Antibody variants against a bacterial Schlafen AlbA-2 domain-containing protein

The surface this antibody Fv covers is a patch of β-strands and neighbouring loops on a bacterial Schlafen AlbA-2 domain-containing protein. It offers exposed backbone, hydrophobic side chains and scattered charges.

Target: MKSETNRIEYKQQLINDLEKEAVAFLNYHEGGIIYIGINKTGKVVGVSDTDGDMLKIKDRLKNNIMPSCTGLFDVAVENLESKDLIKITLASGTEKPY

Starting Fv: VH: QITLKESGPTLVKPTQTLTLTCTFSGFEGDLLLSMISWIRQPPGKALEWLASIYFISGNKNNPSLKSRLTVTKDTSKNQVVLTMTNMDPVDTATYYCARLKHVSGGFWVLDVWGQGTLVTVSS VL: DIQMTQSPSSLSTSVGDRVTITCRASQGIDNVLAWYQQKPGKAPKLLIYAASTLQSGVASRFSGSGSGTDFTFTISSLQPEDVATYFCQQYYRNPLTFGQGTKLEIK

A model of the two together, with the target as the first chain:
Amino acid sequence: MKSETNRIEYKQQLINDLEKEAVAFLNYHEGGIIYIGINKTGKVVGVSDTDGDMLKIKDRLKNNIMPSCTGLFDVAVENLESKDLIKITLASGTEKPY
Amino acid sequence: QITLKESGPTLVKPTQTLTLTCTFSGFEGDLLLSMISWIRQPPGKALEWLASIYFISGNKNNPSLKSRLTVTKDTSKNQVVLTMTNMDPVDTATYYCARLKHVSGGFWVLDVWGQGTLVTVSS
Amino acid sequence: DIQMTQSPSSLSTSVGDRVTITCRASQGIDNVLAWYQQKPGKAPKLLIYAASTLQSGVASRFSGSGSGTDFTFTISSLQPEDVATYFCQQYYRNPLTFGQGTKLEIK
Repeated sequence: MKSETNRIEYKQQLINDLEKEAVAFLNYHEGGIIYIGINKTGKVVGVSDTDGDMLKIKDRLKNNIMPSCTGLFDVAVENLESKDLIKITLASGTEKPY
Repeated sequence: QITLKESGPTLVKPTQTLTLTCTFSGFEGDLLLSMISWIRQPPGKALEWLASIYFISGNKNNPSLKSRLTVTKDTSKNQVVLTMTNMDPVDTATYYCARLKHVSGGFWVLDVWGQGTLVTVSS
Repeated sequence: DIQMTQSPSSLSTSVGDRVTITCRASQGIDNVLAWYQQKPGKAPKLLIYAASTLQSGVASRFSGSGSGTDFTFTISSLQPEDVATYFCQQYYRNPLTFGQGTKLEIK
């Protein structure tokens, strides 16, 4: 999934408010990107359980957002500075508002 | 605390390619993770955004100048480089680099600016 | 593209006076608006972002308000060091765009 967005969120870890942030991007005209594993000062801290967190993220986005955003997100791992990050790419939603 | 400084030629001839370097100095901060914009200000006129280079999402260039602009990072030197082709006297301006600070909602604001460098384009 | 229009283009007033500058966006930008101060020969300095949030280290006499398309920047009591050009900037979508500026002078 390609994104031309200027809206990019850094999170140190998978958070309880993931769905709220995803909804903000689905309602935004260019979608957005969430990186997990980067702290607020812009340092790579990485994700310790990438496989587990990716499954949780996919499950939460698929099941906890209405209307459905299936096909509007992508979850991938990126390696940077020998650490794994999770990249969540969200398209602009087709059935706003979410 | 990061500081930024622009360097490069102050005088170029029409049709030449301008290359400007933004050098970070100060303590830590990983240039790979820094998001940088180039902005210019013609004498007596409004600021114009040229381009931003994002962490791992690539470049965003002003569409009005897209084919003329290239922005790259050289992380080994703590530098971001702007290349602008086919310079014209109307491109005479002070050129700034500035850091994009992450703020709420995933938006990014220009919080630290370099001092700027005047580039004059004339025969 | 989102056009940013400031008013007035210049303003001359006295120390201690309240200064108000407005900025209008050509389309809605929520609160995603910054204000800058630029003194002659200097780089811009960020004063306010998110329409109303003061940047760290900025004096409390500066404030901002607004959302959507209409924004206001205020200096509650003008000081001699506030002589500068002030401009708004939207960072809601690319291309990033700036207001044309308001030149503030002291009588």

All structures and binding outcomes here come from a computer model's assessment of the interface, not from measurement. Numbering is sequential along each chain. Antibody residues are marked VH or VL, and unmarked residues belong to the target.

1. VH His102, in CDR-H3, rests against Glu9 and Tyr10. How does VH H102N compare with the start?

Prediction: It is a poorer predicted binder, so the start remains the current lead. Asparagine hydrogen-bonds to the backbone of Ile8 and Tyr10, but apparently cannot make up for the ring's packing.

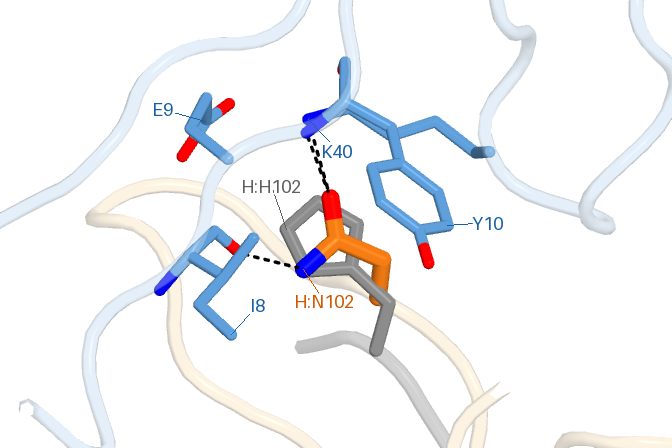
VH H102N beside Ile8, Glu9 and Tyr10, with the old side chain gray, the new one orange and the target blue. Only one of the repeated predictions is pictured each time, with dashes for its possible hydrogen bonds; the text follows the consensus of the predictions, so the two can differ.

2. VH Asp30 lies near the like-charged Glu81, VH Leu33 covers Gly42 to Val44, VH Ser57 grazes Ile8, Ile33 and Tyr35, and VL Tyr92 leans on Tyr28 and His29. What follows from VH D30N, L33N and S57T with VL Y92A?

Prediction: Predicted binding is weaker. The charge repulsion disappears, but VH Asn33 and VL Ala92 lose their predecessors' packing, which may outweigh that relief.

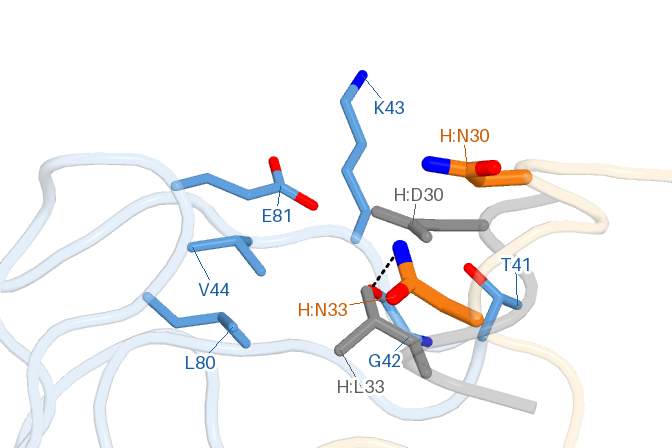
VH L33N and D30N near Gly42, Lys43, Val44 and Glu81.

3. VH Lys60, in CDR-H2, forms a salt bridge with Glu4. What does VH K60R do?

Prediction: The design ranks higher and becomes the current lead. Arginine lies along Glu4 and hydrogen-bonds to the backbone of Glu4 and Thr5. Its broad guanidinium group probably suits this loop better than lysine's amine.

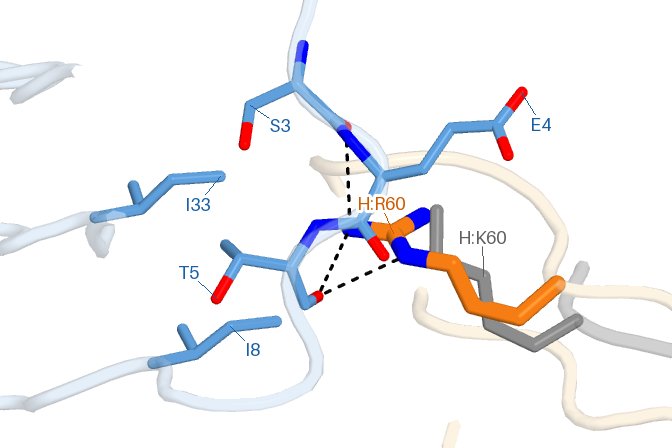
VH K60R beside Glu4 and Thr5.

4. VH Trp108 bonds to the Ile8 backbone and touches Tyr10. VH Glu28 grazes Thr41, VH Ser57 skims the strands, and VH Leu110 has no lasting contact. How do VH E28G, S57D, W108F and L110I fare together?

Prediction: This design is predicted to bind more tightly, and all four mutations carry forward. VH Asp57 forms a salt bridge with Lys87, VH Phe108 fits against Ile8 and Tyr10, and CDR-H1 gains contact with Tyr10 and Leu80. Charge pairing and packing may both help, though neither is tested alone.

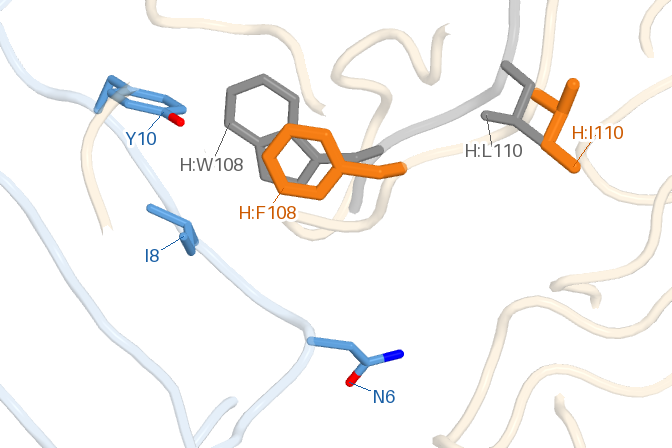
VH W108F and L110I with Asn6, Ile8 and Tyr10.

5. VH Leu32 touches Leu80 and bonds through its backbone to Tyr10, while the VL Tyr91 backbone bonds to Asn6. What about VH L32M with VL Y91A?

Prediction: The pair ranks lower. Methionine reaches Ile38 and Leu80, and the Asn6 bond survives. The Tyr10 bond is lost, which is one possible cause.

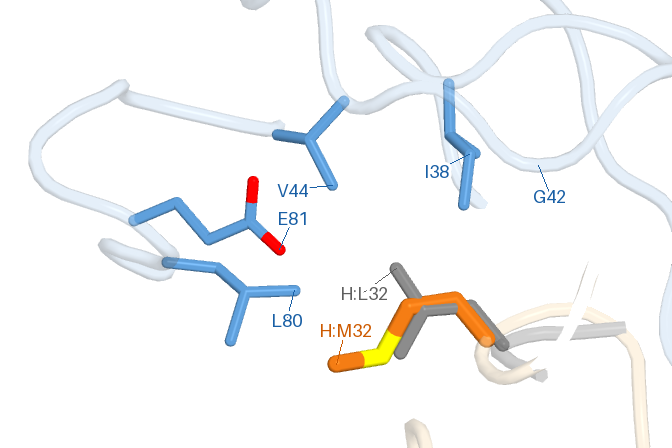
VH L32M near Ile38 and Leu80.

6. What if the same residues, with their bonds to Tyr10 and Asn6, undergo VH L32P and VL Y91K?

Prediction: By the model, binding is far less likely, and no reliable placement emerges. Proline may distort CDR-H1, or lysine may unsettle CDR-L3.

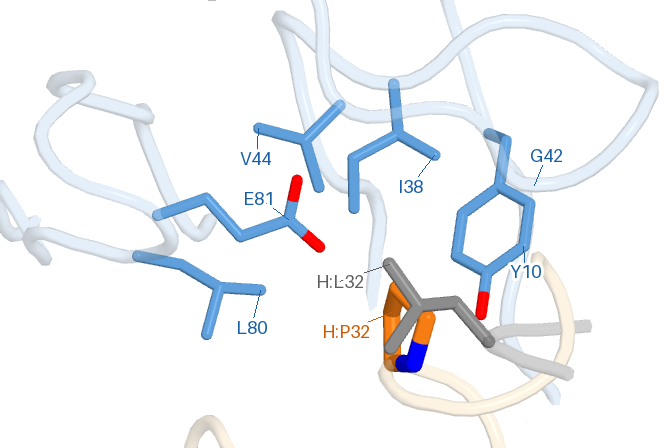
VH L32P with Tyr10, Ile38 and Leu80.

7. In the current lead, VH His102 bonds to the Ile8 backbone and meets Tyr10, while VL Asn94 brushes Glu4, Asn6 and Glu30. Where do VH H102L and VL N94R place the design?

Prediction: It ranks far lower, with its position on the target uncertain. Leucine's side chain cannot hydrogen-bond as histidine's does, although the arginine could also be responsible.

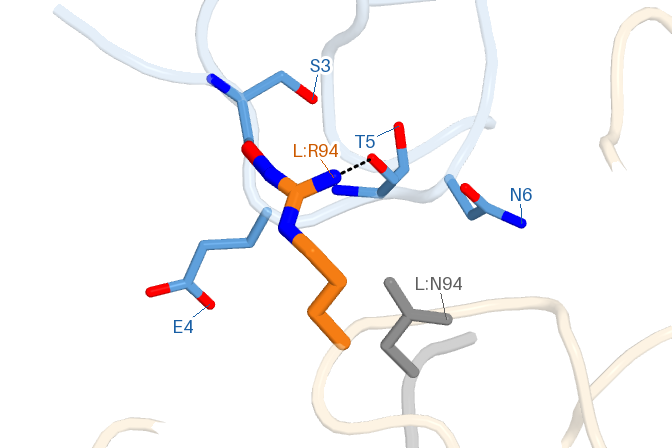
VL N94R near Glu4 and Asn6.

8. VH Arg60 holds Glu4 and Thr5, and VH His102 holds Ile8 and Tyr10. VH Leu100 and VH Val109 lack stable contacts. What comes of VH R60K, L100N, H102R and V109T?

Prediction: Predicted binding is much weaker, with no dependable complex to inspect. Lysine reverses the gain of design 3, and the other mutations may reshape CDR-H3.

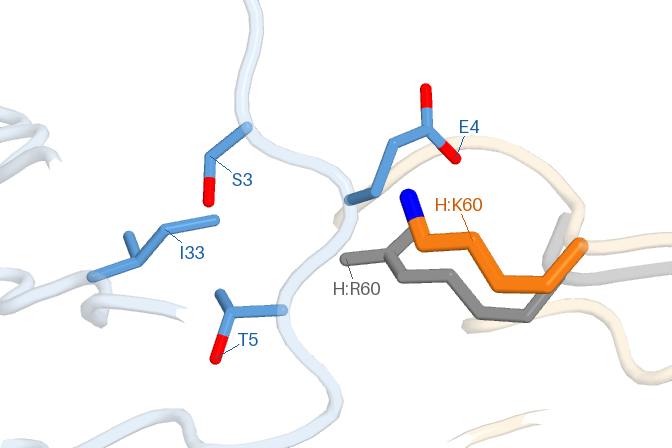
VH R60K beside Glu4 and Thr5.

9. VH Phe107 lies against Arg7 and Tyr28. VL Tyr92 also meets Tyr28, and its backbone bonds to Asn6 and Tyr28. What is the effect of VH F107Y with VL Y92F?

Prediction: The design ranks about the same, and the current lead stays. The contacts persist, suggesting that the rings matter more than their hydroxyls.

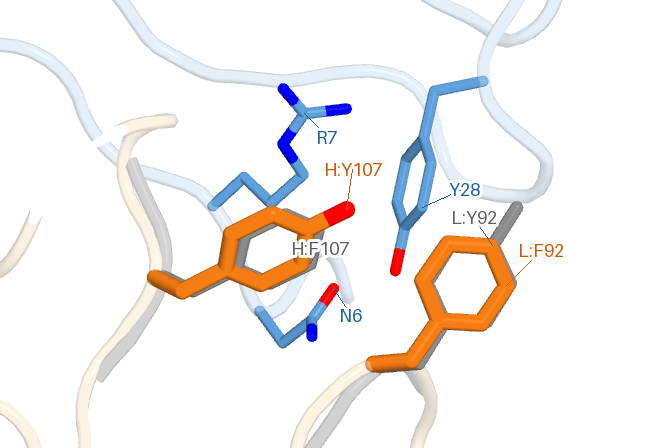
VL Y92F and VH F107Y with Asn6, Arg7 and Tyr28.

10. VH Asn59 has no regular target partner, while VL Tyr92 sits against Tyr28. How does VH N59P with VL Y92W compare?

Prediction: It is a better predicted binder and becomes the current lead. Tryptophan keeps tyrosine's contacts, proline grazes Glu4, and VH Tyr54 settles against Asn6. A broader ring or a stiffer CDR-H2 could account for the gain.

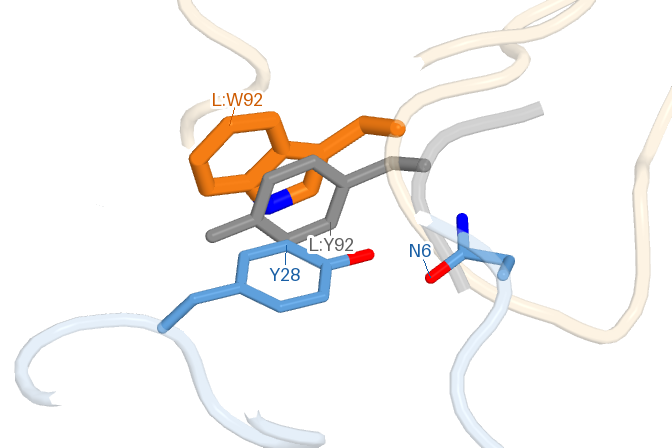
VL Y92W beside Asn6 and Tyr28.

11. VH Arg60 bonds to the backbone of Glu4 and Thr5. What happens with VH R60W?

Prediction: The design is predicted to bind far more weakly. Tryptophan keeps those bonds and packs more widely, but VH Tyr54 loses Asn6 and VH Phe108 loses Tyr10. Its bulk may shift the interface, and it offers Glu4 no positive charge.

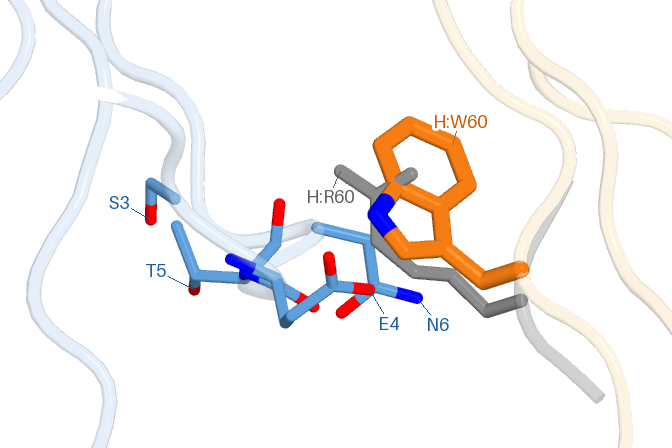
VH R60W with Glu4, Thr5 and Asn6.

12. VH Leu33 contacts Tyr10, Thr41 and Gly42, and VH Tyr54 contacts Asn6 and Ile8. What do VH L33Y and Y54N bring?

Prediction: By the model, this design is less likely to bind. VH Tyr33 adds a bond to the Asn39 backbone, but VH Asn54 scarcely reaches Ile8. Losing the aromatic cover there is a plausible cost.

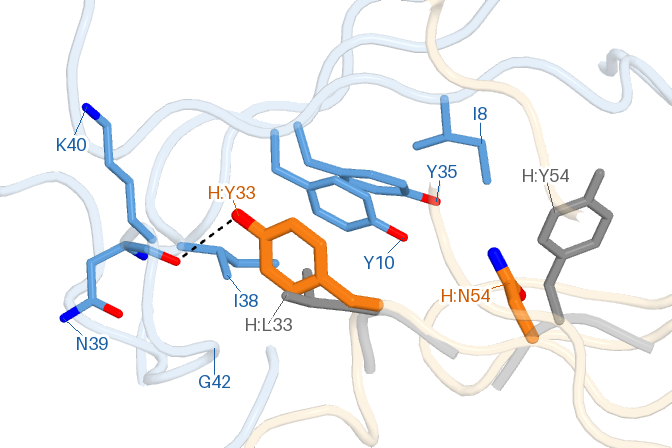
VH L33Y and Y54N with Ile8, Tyr10, Asn39 and Gly42.

13. VH Gly29 skims Thr41 to Lys43, VH Leu32 meets Tyr10 and Leu80, VH Asp57 now only brushes Ile8, Ile33 and Lys87, and the VH Gly105 backbone bonds to Arg7. How do VH G29Y, L32D, D57N and G105E perform?

Prediction: They make a far poorer predicted binder that cannot be placed reliably. Putting a charge beside Leu80 and replacing flexible glycines are both possible causes.

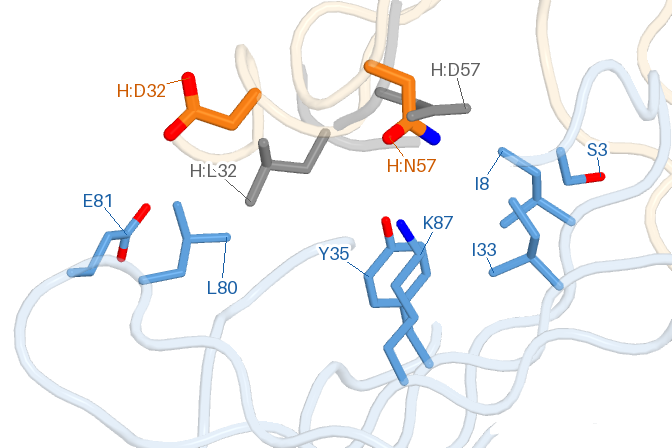
VH L32D and D57N, overlaid on the earlier design's pose, near Tyr35, Leu80 and Lys87.

14. VH Arg60 stretches along Glu4 to bond with the loop's backbone. What does VH R60N change?

Prediction: The design ranks lower. Asparagine makes only glancing contact with Thr5, and is probably too short to supply arginine's bonds.

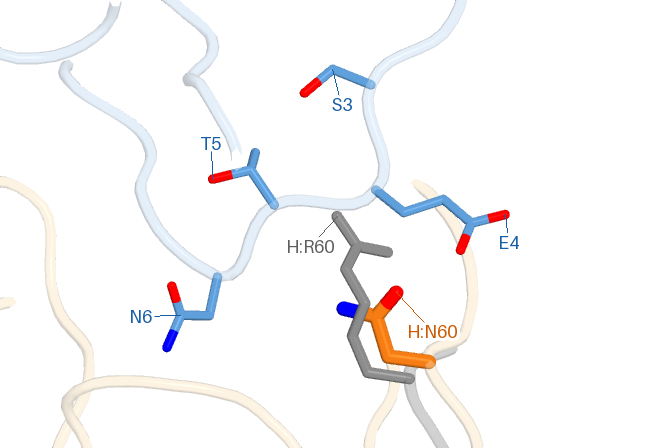
VH R60N near Glu4 and Thr5.

15. VH Ile56 nestles among Tyr10, Tyr35 and Ile38, while VH Arg60 engages Glu4 and Thr5. What results from VH I56R and R60Y?

Prediction: Predicted binding is far weaker. VH Arg56 lies against Leu80 instead, VH Tyr60 touches Glu4 without the backbone bonds, and CDR-H1 loses contacts with Tyr10. The hydrophobic patch may not tolerate a charge, though either mutation could contribute.

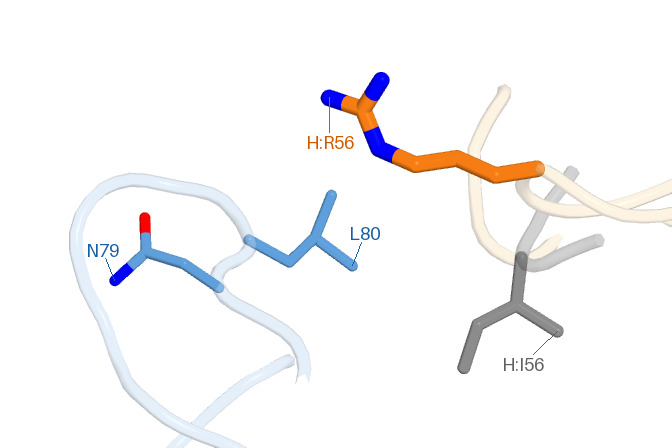
VH I56R near Asn79 and Leu80, with the old binder overlaid on the new pose.

16. With VH Arg60 at Glu4 and Thr5, and VH His102 at Ile8 and Tyr10, how do VH R60T and H102Y fare?

Prediction: The design ranks much lower. Tyrosine packs and hydrogen-bonds with Ile8 and Tyr10, but threonine hardly reaches Glu4, and VH Phe108 loses Tyr10. Those losses may outweigh the added contacts.

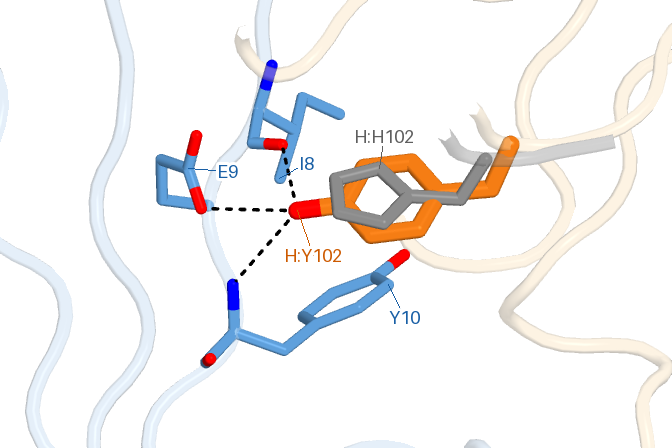
VH H102Y beside Ile8, Glu9 and Tyr10.

17. VH Met35, in CDR-H1, makes no sustained contact with the target. What does VH M35A do?

Prediction: Predicted binding is stronger, making this the current lead. Alanine has no lasting contact either, while VH Ile56 gains Ile8 and VH Tyr54 loses Asn6. The contacts do not clearly explain the gain, which may be indirect.

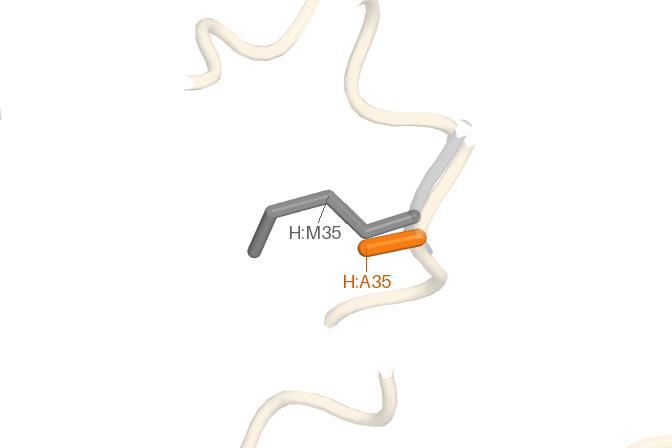
VH M35A, with no target residue close enough to draw.

18. VH Gly106 pairs backbone to backbone with Ile8 and also bonds to Glu9. How does VH G106A compare?

Prediction: Predicted binding is essentially unchanged, so glycine stays. Alanine keeps the Ile8 bond and touches Arg7, Ile8, Glu9 and Phe25, but loses the Glu9 bond, perhaps an even trade.

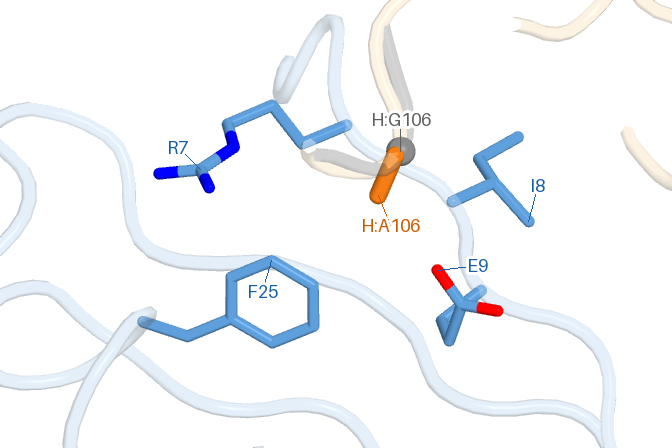
VH G106A with Arg7, Ile8, Glu9 and Phe25.

Design 17 is the best overall and ranks far higher than the start. It carries VH E28G, M35A, S57D, N59P, K60R, W108F and L110I, with VL Y92W.

Its sequence: VH: QITLKESGPTLVKPTQTLTLTCTFSGFGGDLLLSAISWIRQPPGKALEWLASIYFIDGPRNNPSLKSRLTVTKDTSKNQVVLTMTNMDPVDTATYYCARLKHVSGGFFVIDVWGQGTLVTVSS VL: DIQMTQSPSSLSTSVGDRVTITCRASQGIDNVLAWYQQKPGKAPKLLIYAASTLQSGVASRFSGSGSGTDFTFTISSLQPEDVATYFCQQYWRNPLTFGQGTKLEIK

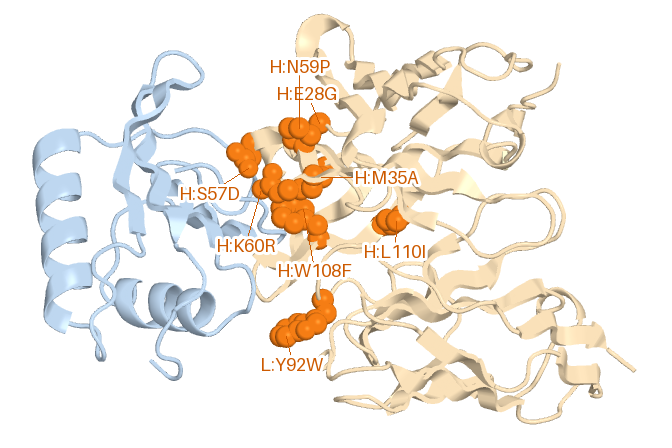
The whole final complex, with the target pale blue, the binder pale orange and side chains that differ from the start as orange spheres.

The predictions favor a binder centred on the target strand from Arg7 to Tyr10. Small residues at VH 105 and 106 offer it backbone hydrogen bonds, histidine at VH 102 combines bonding with packing, and aromatic rings at VH 54, 107 and 108 cover its side chains. Aliphatic residues at VH 32, 33 and 56 extend the cover across Tyr10, Tyr35, Ile38 and Leu80.

Around that centre, the clearest preference is arginine at VH 60, facing Glu4 and Thr5. Alanine is favored over methionine at VH 35, away from the contacts. The best design also places an aromatic ring at VL 92 against Tyr28 and aspartate at VH 57 opposite Lys87, though neither position is varied alone, and it keeps VL Arg93 against His29.

The predictions argue against replacing VH Arg60 or VH His102. Less certainly, because the mutations come in groups, they disfavor charge at VH 32 or 56, proline at VH 32, and asparagine at VH 33 or 54.